Researcher: The target is a phage tail assembly chaperone from Xanthomonadales.

Target sequence: MFKIEPNPTFPATITVVGQGREQTLEVVYKHHTLEEYEALLNDIHEGRKTAIEAALELTESWNADMELSAETLDRLQKVQPGCVGLIIGAFGQELMVARKGN

Starting minibinder: MKKVEKWLRENLEKLTELIAKAFDYGKGKEAYDYITSHFSQEEVVDFLEEAFKEDPAKMALIEYLKETKKPGVAAFLFLYYIGNFLQKLSQ

The two are predicted to dock like this:
Amino acid sequence: MFKIEPNPTFPATITVVGQGREQTLEVVYKHHTLEEYEALLNDIHEGRKTAIEAALELTESWNADMELSAETLDRLQKVQPGCVGLIIGAFGQELMVARKGN
Amino acid sequence: MKKVEKWLRENLEKLTELIAKAFDYGKGKEAYDYITSHFSQEEVVDFLEEAFKEDPAKMALIEYLKETKKPGVAAFLFLYYIGNFLQKLSQ
């Protein structure tokens, strides 16, 4: 059966390179429309939302060795600069691919 | 296109830090302005299209970046793609 409504979550894999290593981060994203994603990015740009807040809105769970939370994302920003931004941007890639795949 | 790649390679560490701060601490406008003071968005995007032409997922989002009228979206995606290229170089 073809489903018009999207699944409430979907998986993604993010490649992170740094500190002389390459790791993959498996995430489960919550579904959002393109309009919702655009509003999120604009909120970051205008200073109404932090990167951590945005990542939490997009992400249901991950396979990191700590539970997903504002505290663990703050730790991630400090030890792997830019990685929270990769999580946010990779959602956009998945959104565009999923739309083409429908 | 050759000039953009050379500049990115010569400034790898500086740009990597700049983009990380842009993402993590809301400095996206500053990072965008710095990069576009050296090369126009169009010049950099043309380079990124060539760099990622074999990656359909990245190409789909680049096409969206070129079409969007929303400055915050454009700036974020622009920096996201430069960051991805710099990450490739650091391997």

Modeller: All structures and binding effects here, however plausible, are computed rather than measured.

Researcher: What happens if the binder carries Gln87 to His and Gln91 to Arg?

Modeller: Predicted affinity is lower. Gln87 hydrogen-bonds to the backbone of target Thr15 and Val17, but histidine keeps only the Val17 bond. Arg91 loses the glutamine's bond to target Glu22. The binder's hold on this strand region probably loosens.

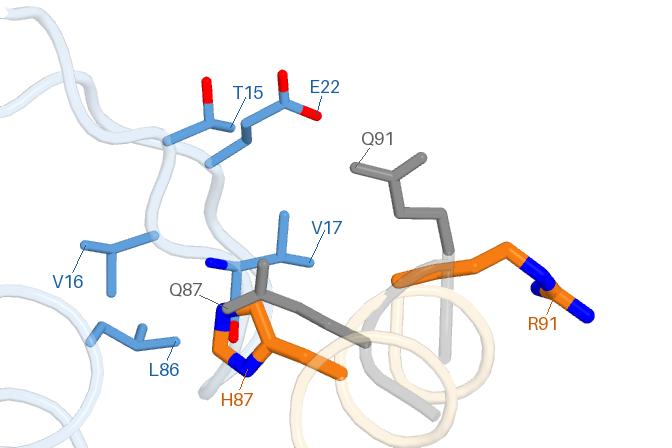
Gln87 to His and Gln91 to Arg near target Thr15, Val17 and Glu22, with old side chains gray, new ones orange and target residues blue. Here and below, any dashes link polar atoms that lie close in one sampled model; the description keeps to bonds found in a majority of the models.

Researcher: And Phe23 to Lys with Gln91 to Leu?

Modeller: Predicted binding is greatly reduced. Phe23 rests against target Gly85, which lysine only grazes, and Leu91 cannot hydrogen-bond to target Glu22. Glycine leaves the helix backbone exposed, a surface that plausibly suits a flat ring better than a flexible, charged chain.

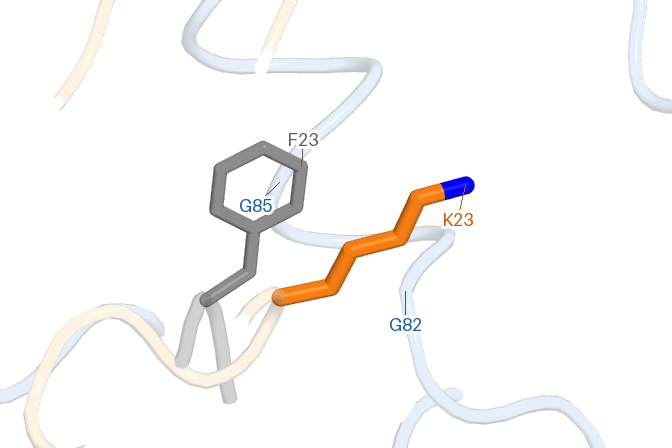
Phe23 to Lys beside target Gly82 and Gly85.

Researcher: What about Lys58 to Phe and Tyr80 to Trp?

Modeller: They are expected to hurt. Trp80 still meets target Leu86, Gly89 and Gln93, but lacks the tyrosine's hydrogen bond to Gln93, which may be the cost. Position 58 goes from marginal contact to none that lasts.

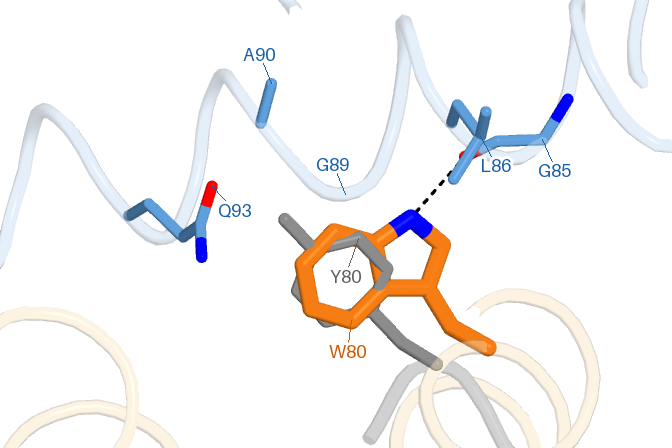
Tyr80 to Trp near target Leu86, Gly89 and Gln93.

Researcher: How does Val73 to Asn with Tyr80 to Gly fare?

Modeller: It is predicted to be severely damaging. The binder cannot be placed reliably, so the new contacts are unknown. Val73 normally lies against target Glu38 and Leu41, and losing its nonpolar surface along with the Tyr80 ring probably removes too much of the interface.

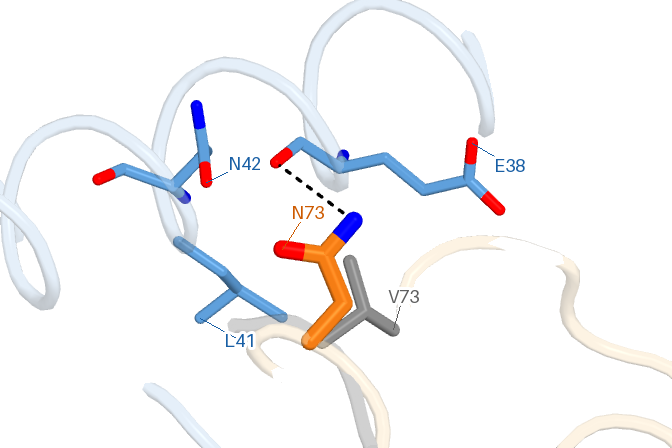
Val73 to Asn near target Glu38, Leu41 and Asn42.

Researcher: Suppose the mutations are Phe23 to Tyr and Leu61 to Lys.

Modeller: That is predicted to weaken binding. Tyr23 keeps the contact with target Gly85. Lys61 gives up leucine's contact with target Gly92 and hydrogen-bonds to the backbone of Gln93 and Met96. Meanwhile, binder Tyr81 replaces Tyr80 as a partner of Gln93, so the new bonds may come at the price of a shifted fit.

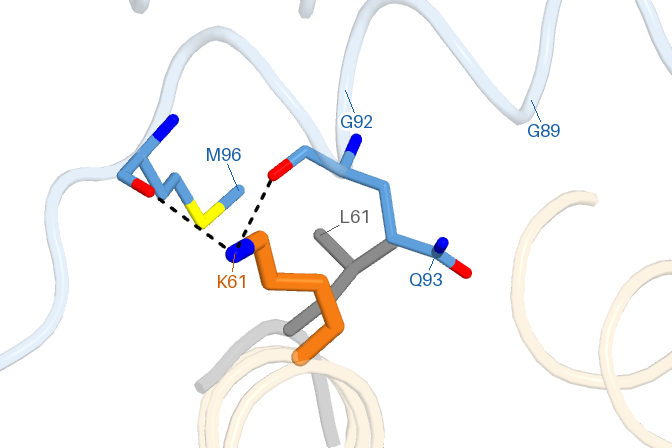
Leu61 to Lys near target Gly92, Gln93 and Met96.

Researcher: What does Gly72 to Glu do alongside Tyr80 to Trp?

Modeller: Predicted affinity is much lower. Gly72 hydrogen-bonds through its backbone to target Asn42. Glutamate touches Asn42 and His45 but loses that bond, perhaps because a side chain prevents a close approach. Trp80 bonds to the backbone of target Gly85 instead of to Gln93, so either mutation could contribute.

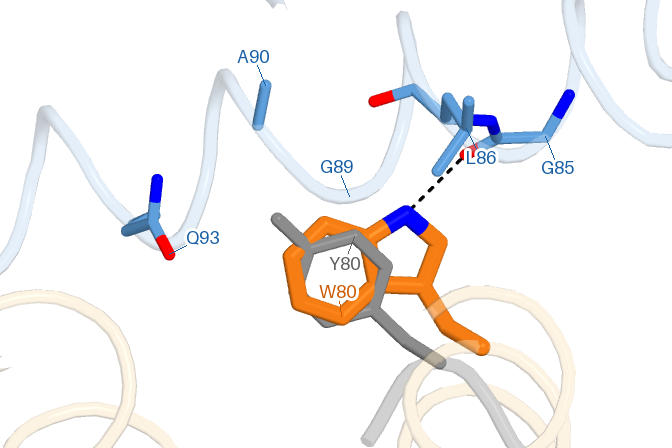
Tyr80 to Trp near target Gly85, Leu86 and Gln93.

Researcher: And Leu61 to Phe with Gly83 to Phe?

Modeller: Predicted binding is improved, and this mutant becomes the current lead. Phe61 covers target Gly92, Gln93 and Met96, as leucine does. Where Gly83 has no stable contact, Phe83 reaches target Gly82 and Leu86. Filling that space is a plausible gain, and replacing glycine may steady the binder's helix, though neither mutation is isolated.

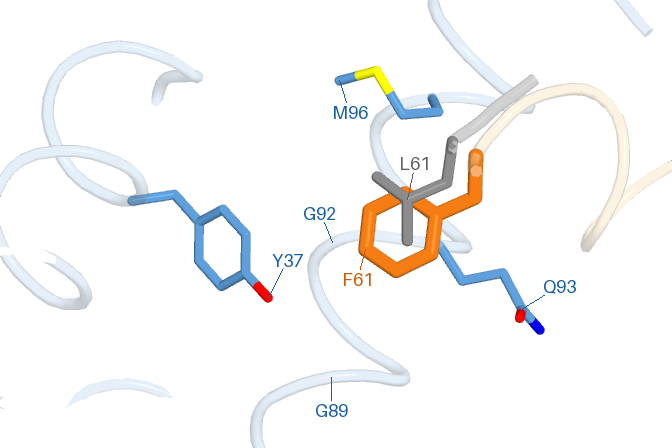
Leu61 to Phe near target Gly92, Gln93 and Met96.

Researcher: On that lead, what about Lys29 to Glu and Phe61 to Arg?

Modeller: Predicted binding is essentially unchanged, so the lead stays. Glu29 makes fuller contact with target His45. Arg61 touches the same residues as phenylalanine, perhaps using its long stem and flat tip in place of the ring.

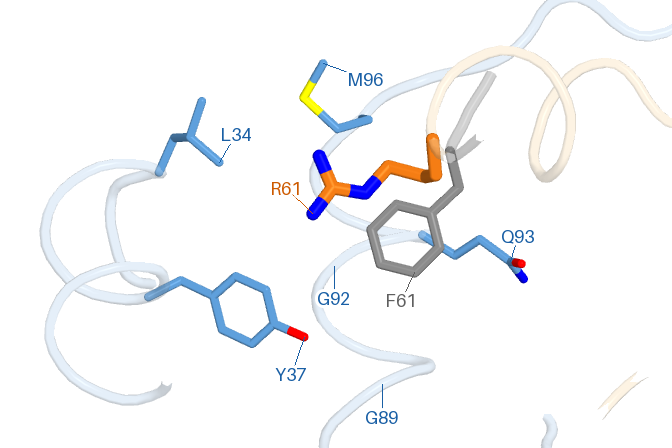
Phe61 to Arg near target Gly92, Gln93 and Met96.

Researcher: How about Ala60 to Leu with Gln87 to Leu?

Modeller: The pair is predicted to be tolerated, without gain. Leu60 adds target Met96 to alanine's contact with Lys100. Leu87 gives up the bond to the target's Val17 backbone and leans on Leu86, so nonpolar contact may compensate.

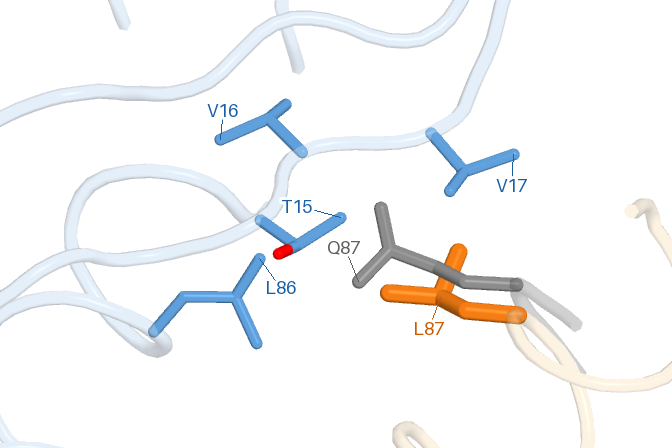
Gln87 to Leu near target Val17 and Leu86.

Researcher: What of Ala20 to Ile and Ala75 to Gly?

Modeller: They are predicted to weaken binding. Ile20 meets target Pro81 just as alanine does, and Gly75 loses only a faint contact with target His45. The contacts explain little, though both residues favor helices less than alanine.

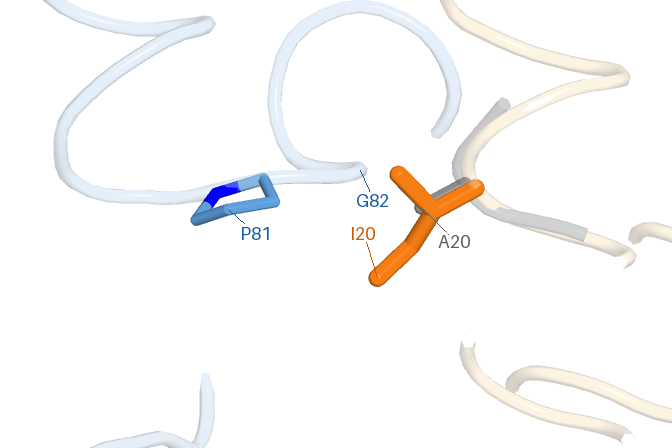
Ala20 to Ile beside target Pro81 and Gly82.

Researcher: And Phe61 to Ile with Tyr64 to Glu?

Modeller: Predicted affinity is about the same. Ile61 keeps target Gln93 and Met96 but loses Gly92. Glu64 loses tyrosine's contact with target Leu34 and its bond to Glu38, now a nearby like charge. A new salt bridge to target Arg99 may offset this.

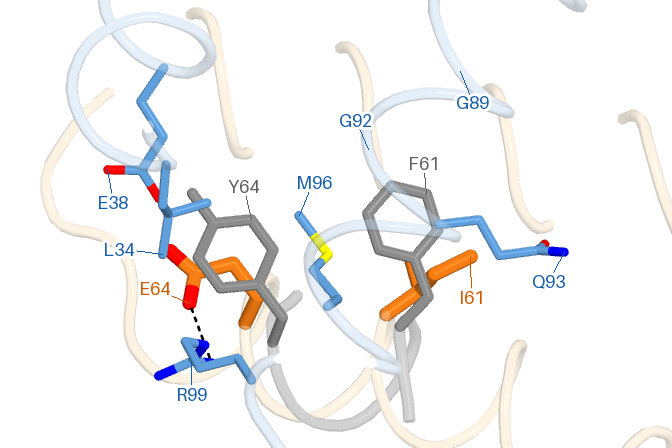
Tyr64 to Glu and Phe61 to Ile near target Glu38, Met96 and Arg99.

Researcher: What happens with Asn84 to Ala and Gln87 to Met?

Modeller: Predicted binding hardly changes. Asn84 only brushes target Leu86, so alanine has little to lose. Met87 lies across target Val16, Val17 and Leu86, again suggesting that nonpolar contact can replace glutamine's hydrogen bond.

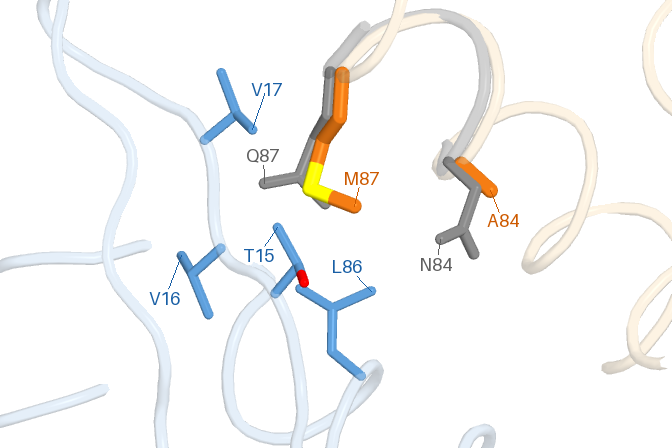
Gln87 to Met and Asn84 to Ala near target Val16, Val17 and Leu86.

Researcher: How does Tyr64 to Phe with Gln91 to Arg compare?

Modeller: It is predicted to be tolerated. Phe64 retains target Leu34, Glu38 and Met96 without the hydroxyl's bond, which therefore looks dispensable. Arg91 forms a salt bridge with target Glu22, absent when it accompanies His87 in the starting design.

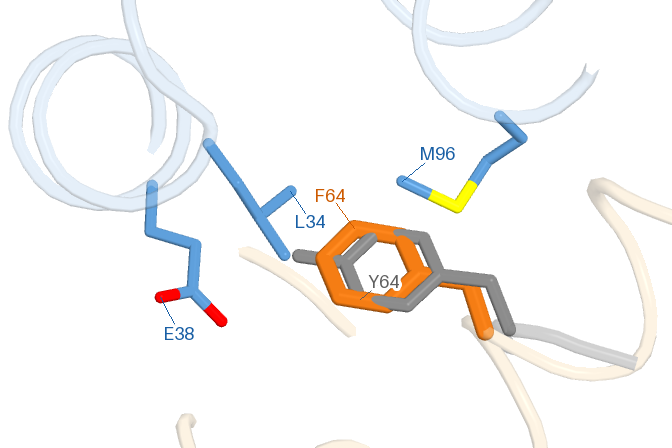
Tyr64 to Phe near target Leu34, Glu38 and Met96.

Researcher: And Glu63 to Leu with Phe83 to Trp?

Modeller: Predicted binding is reduced. Leu63 forfeits a salt bridge to target Lys100, while Trp83 reaches only the same Gly82 and Leu86 as phenylalanine. Either the lost charge pair or the bulkier ring could be responsible.

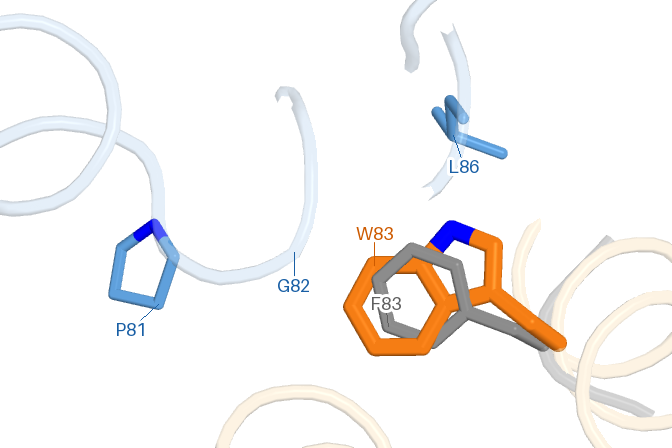
Phe83 to Trp near target Gly82 and Leu86.

Researcher: What about Ala20 to Leu and Tyr64 to Asn?

Modeller: They are expected to hurt badly. Short, polar Asn64 keeps target Met96 but loses Leu34 and Glu38, without the salt bridge that glutamate gains. Leu20 extends from target Pro81 to Gly82, while binder Phe23 loses Gly82, so crowding may also matter.

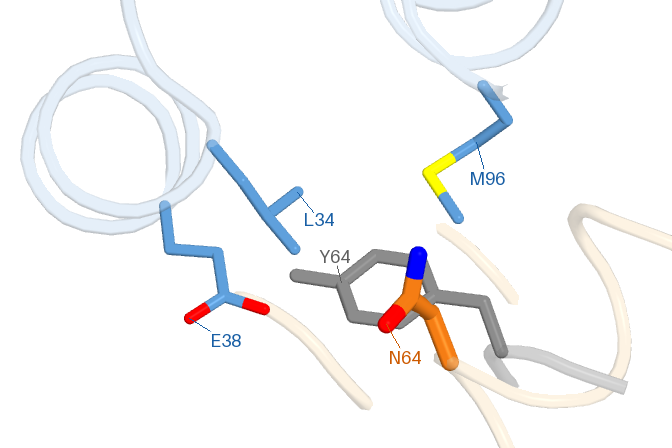
Tyr64 to Asn near target Leu34, Glu38 and Met96.

Researcher: Suppose we take Lys70 to Ile and Asn84 to Gln.

Modeller: Predicted affinity holds roughly level. Ile70 exchanges a salt bridge with target Glu38 for contact with Glu38 and Asn42, suggesting the charge is not essential. Gln84 stays at the fringe of the interface.

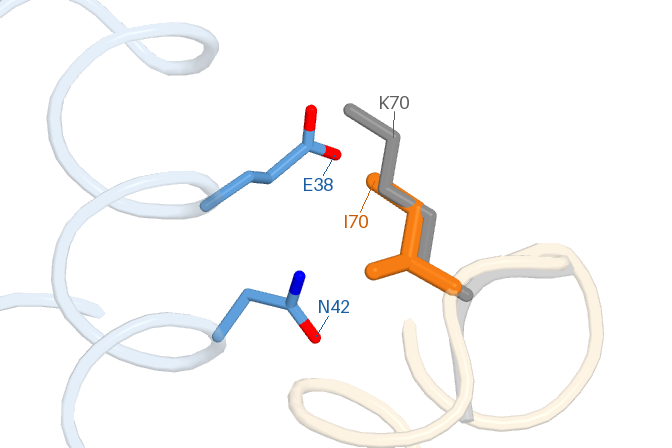
Lys70 to Ile beside target Glu38 and Asn42.

Researcher: And Asp24 to Glu with Lys70 to Phe?

Modeller: Predicted binding is about unchanged. Asp24 touches target Gln77, while the longer glutamate also hydrogen-bonds to the target backbone from Gly82 to Gly85. Phe70 touches target Glu38 without the salt bridge. The new bonds may merely repay that loss, or the cost of shedding water.

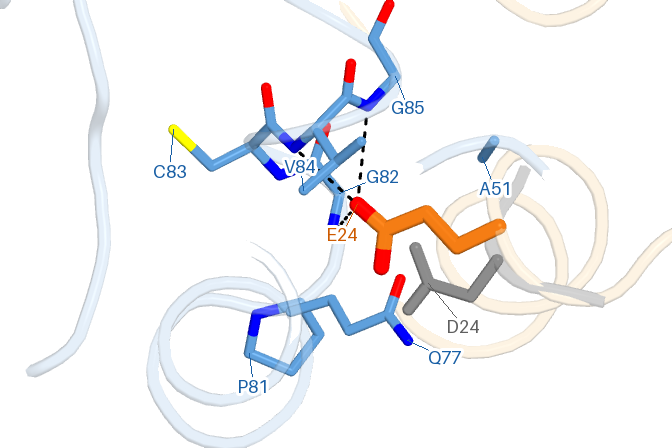
Asp24 to Glu near target Gln77, Gly82 and Gly85.

Researcher: What do Ala57 to Ser and Tyr64 to Met do?

Modeller: They are predicted to be advantageous, making this mutant the current lead. Ser57 turns a simple contact with target Gln93 into a hydrogen bond. Met64 drops target Met96 and the Glu38 bond, but lies against Leu34, Tyr37 and Glu38, and binder Phe61 also reaches Tyr37. Flexible methionine may fit this helix face better, though the credit cannot be divided.

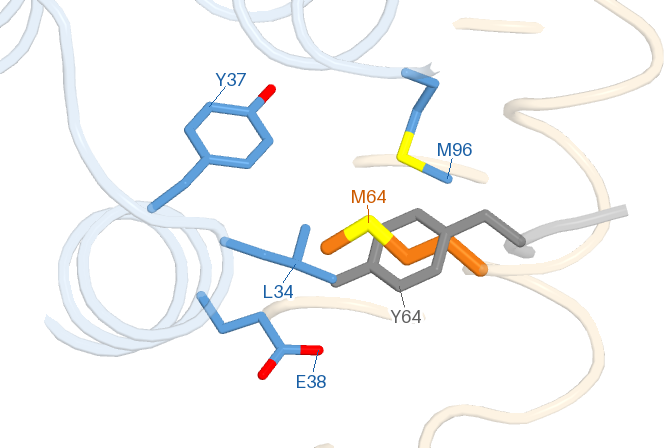
Tyr64 to Met near target Leu34, Tyr37 and Glu38.

Researcher: From there, what about Met64 to Tyr with Tyr80 to Asn?

Modeller: Predicted affinity is lower. Tyr64 regains its old contacts, but positions 61 and 64 both lose target Tyr37. Asn80 seems too short to cover target Leu86 and Gly89, and neither it nor Ser57 bonds to Gln93.

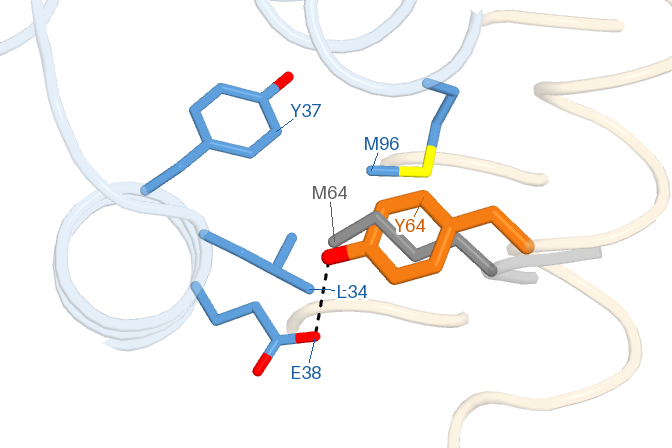
Met64 to Tyr near target Leu34, Tyr37, Glu38 and Met96.

Researcher: Which design is best overall?

Modeller: The one carrying Ala57 to Ser, Leu61 to Phe, Tyr64 to Met and Gly83 to Phe. Its predicted binding is far stronger than the starting design's, with a confidently modelled interface.

Final sequence: MKKVEKWLRENLEKLTELIAKAFDYGKGKEAYDYITSHFSQEEVVDFLEEAFKEDPSKMAFIEMLKETKKPGVAAFLFLYYIFNFLQKLSQ

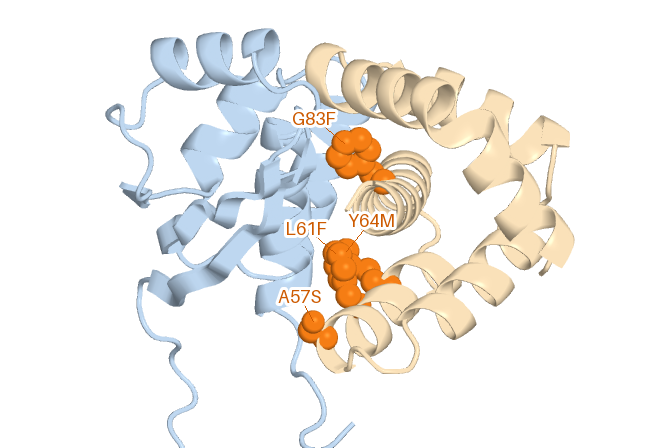
The final complex, with the target pale blue, the binder pale orange and side chains that differ from the start as orange spheres.

Researcher: What does this target want from a binder?

Modeller: The predictions favor rings over its glycine-rich helix: binder Phe23 on target Gly85, Phe83 on Gly82 and Leu86, Phe76 on Leu41, Ile88 and Gly89, and Tyr80 on Leu86 and Gly89. They also favor binder Phe61 and Met64 around target Tyr37, Val73 against Leu41, and hydrogen bonds from Ser57 and Tyr80 to target Gln93. Binder positions 61, 70, 84 and 87 accept some variety, and extra polar bonds alone do not assure a predicted gain.

The warnings all come from paired mutations, but they suggest keeping binder Ala20 and Gly72 small and preserving the salt-bridging Glu63. They also argue against replacing Tyr80, lysine at 23, tryptophan at 83, and asparagine at 64 or 73.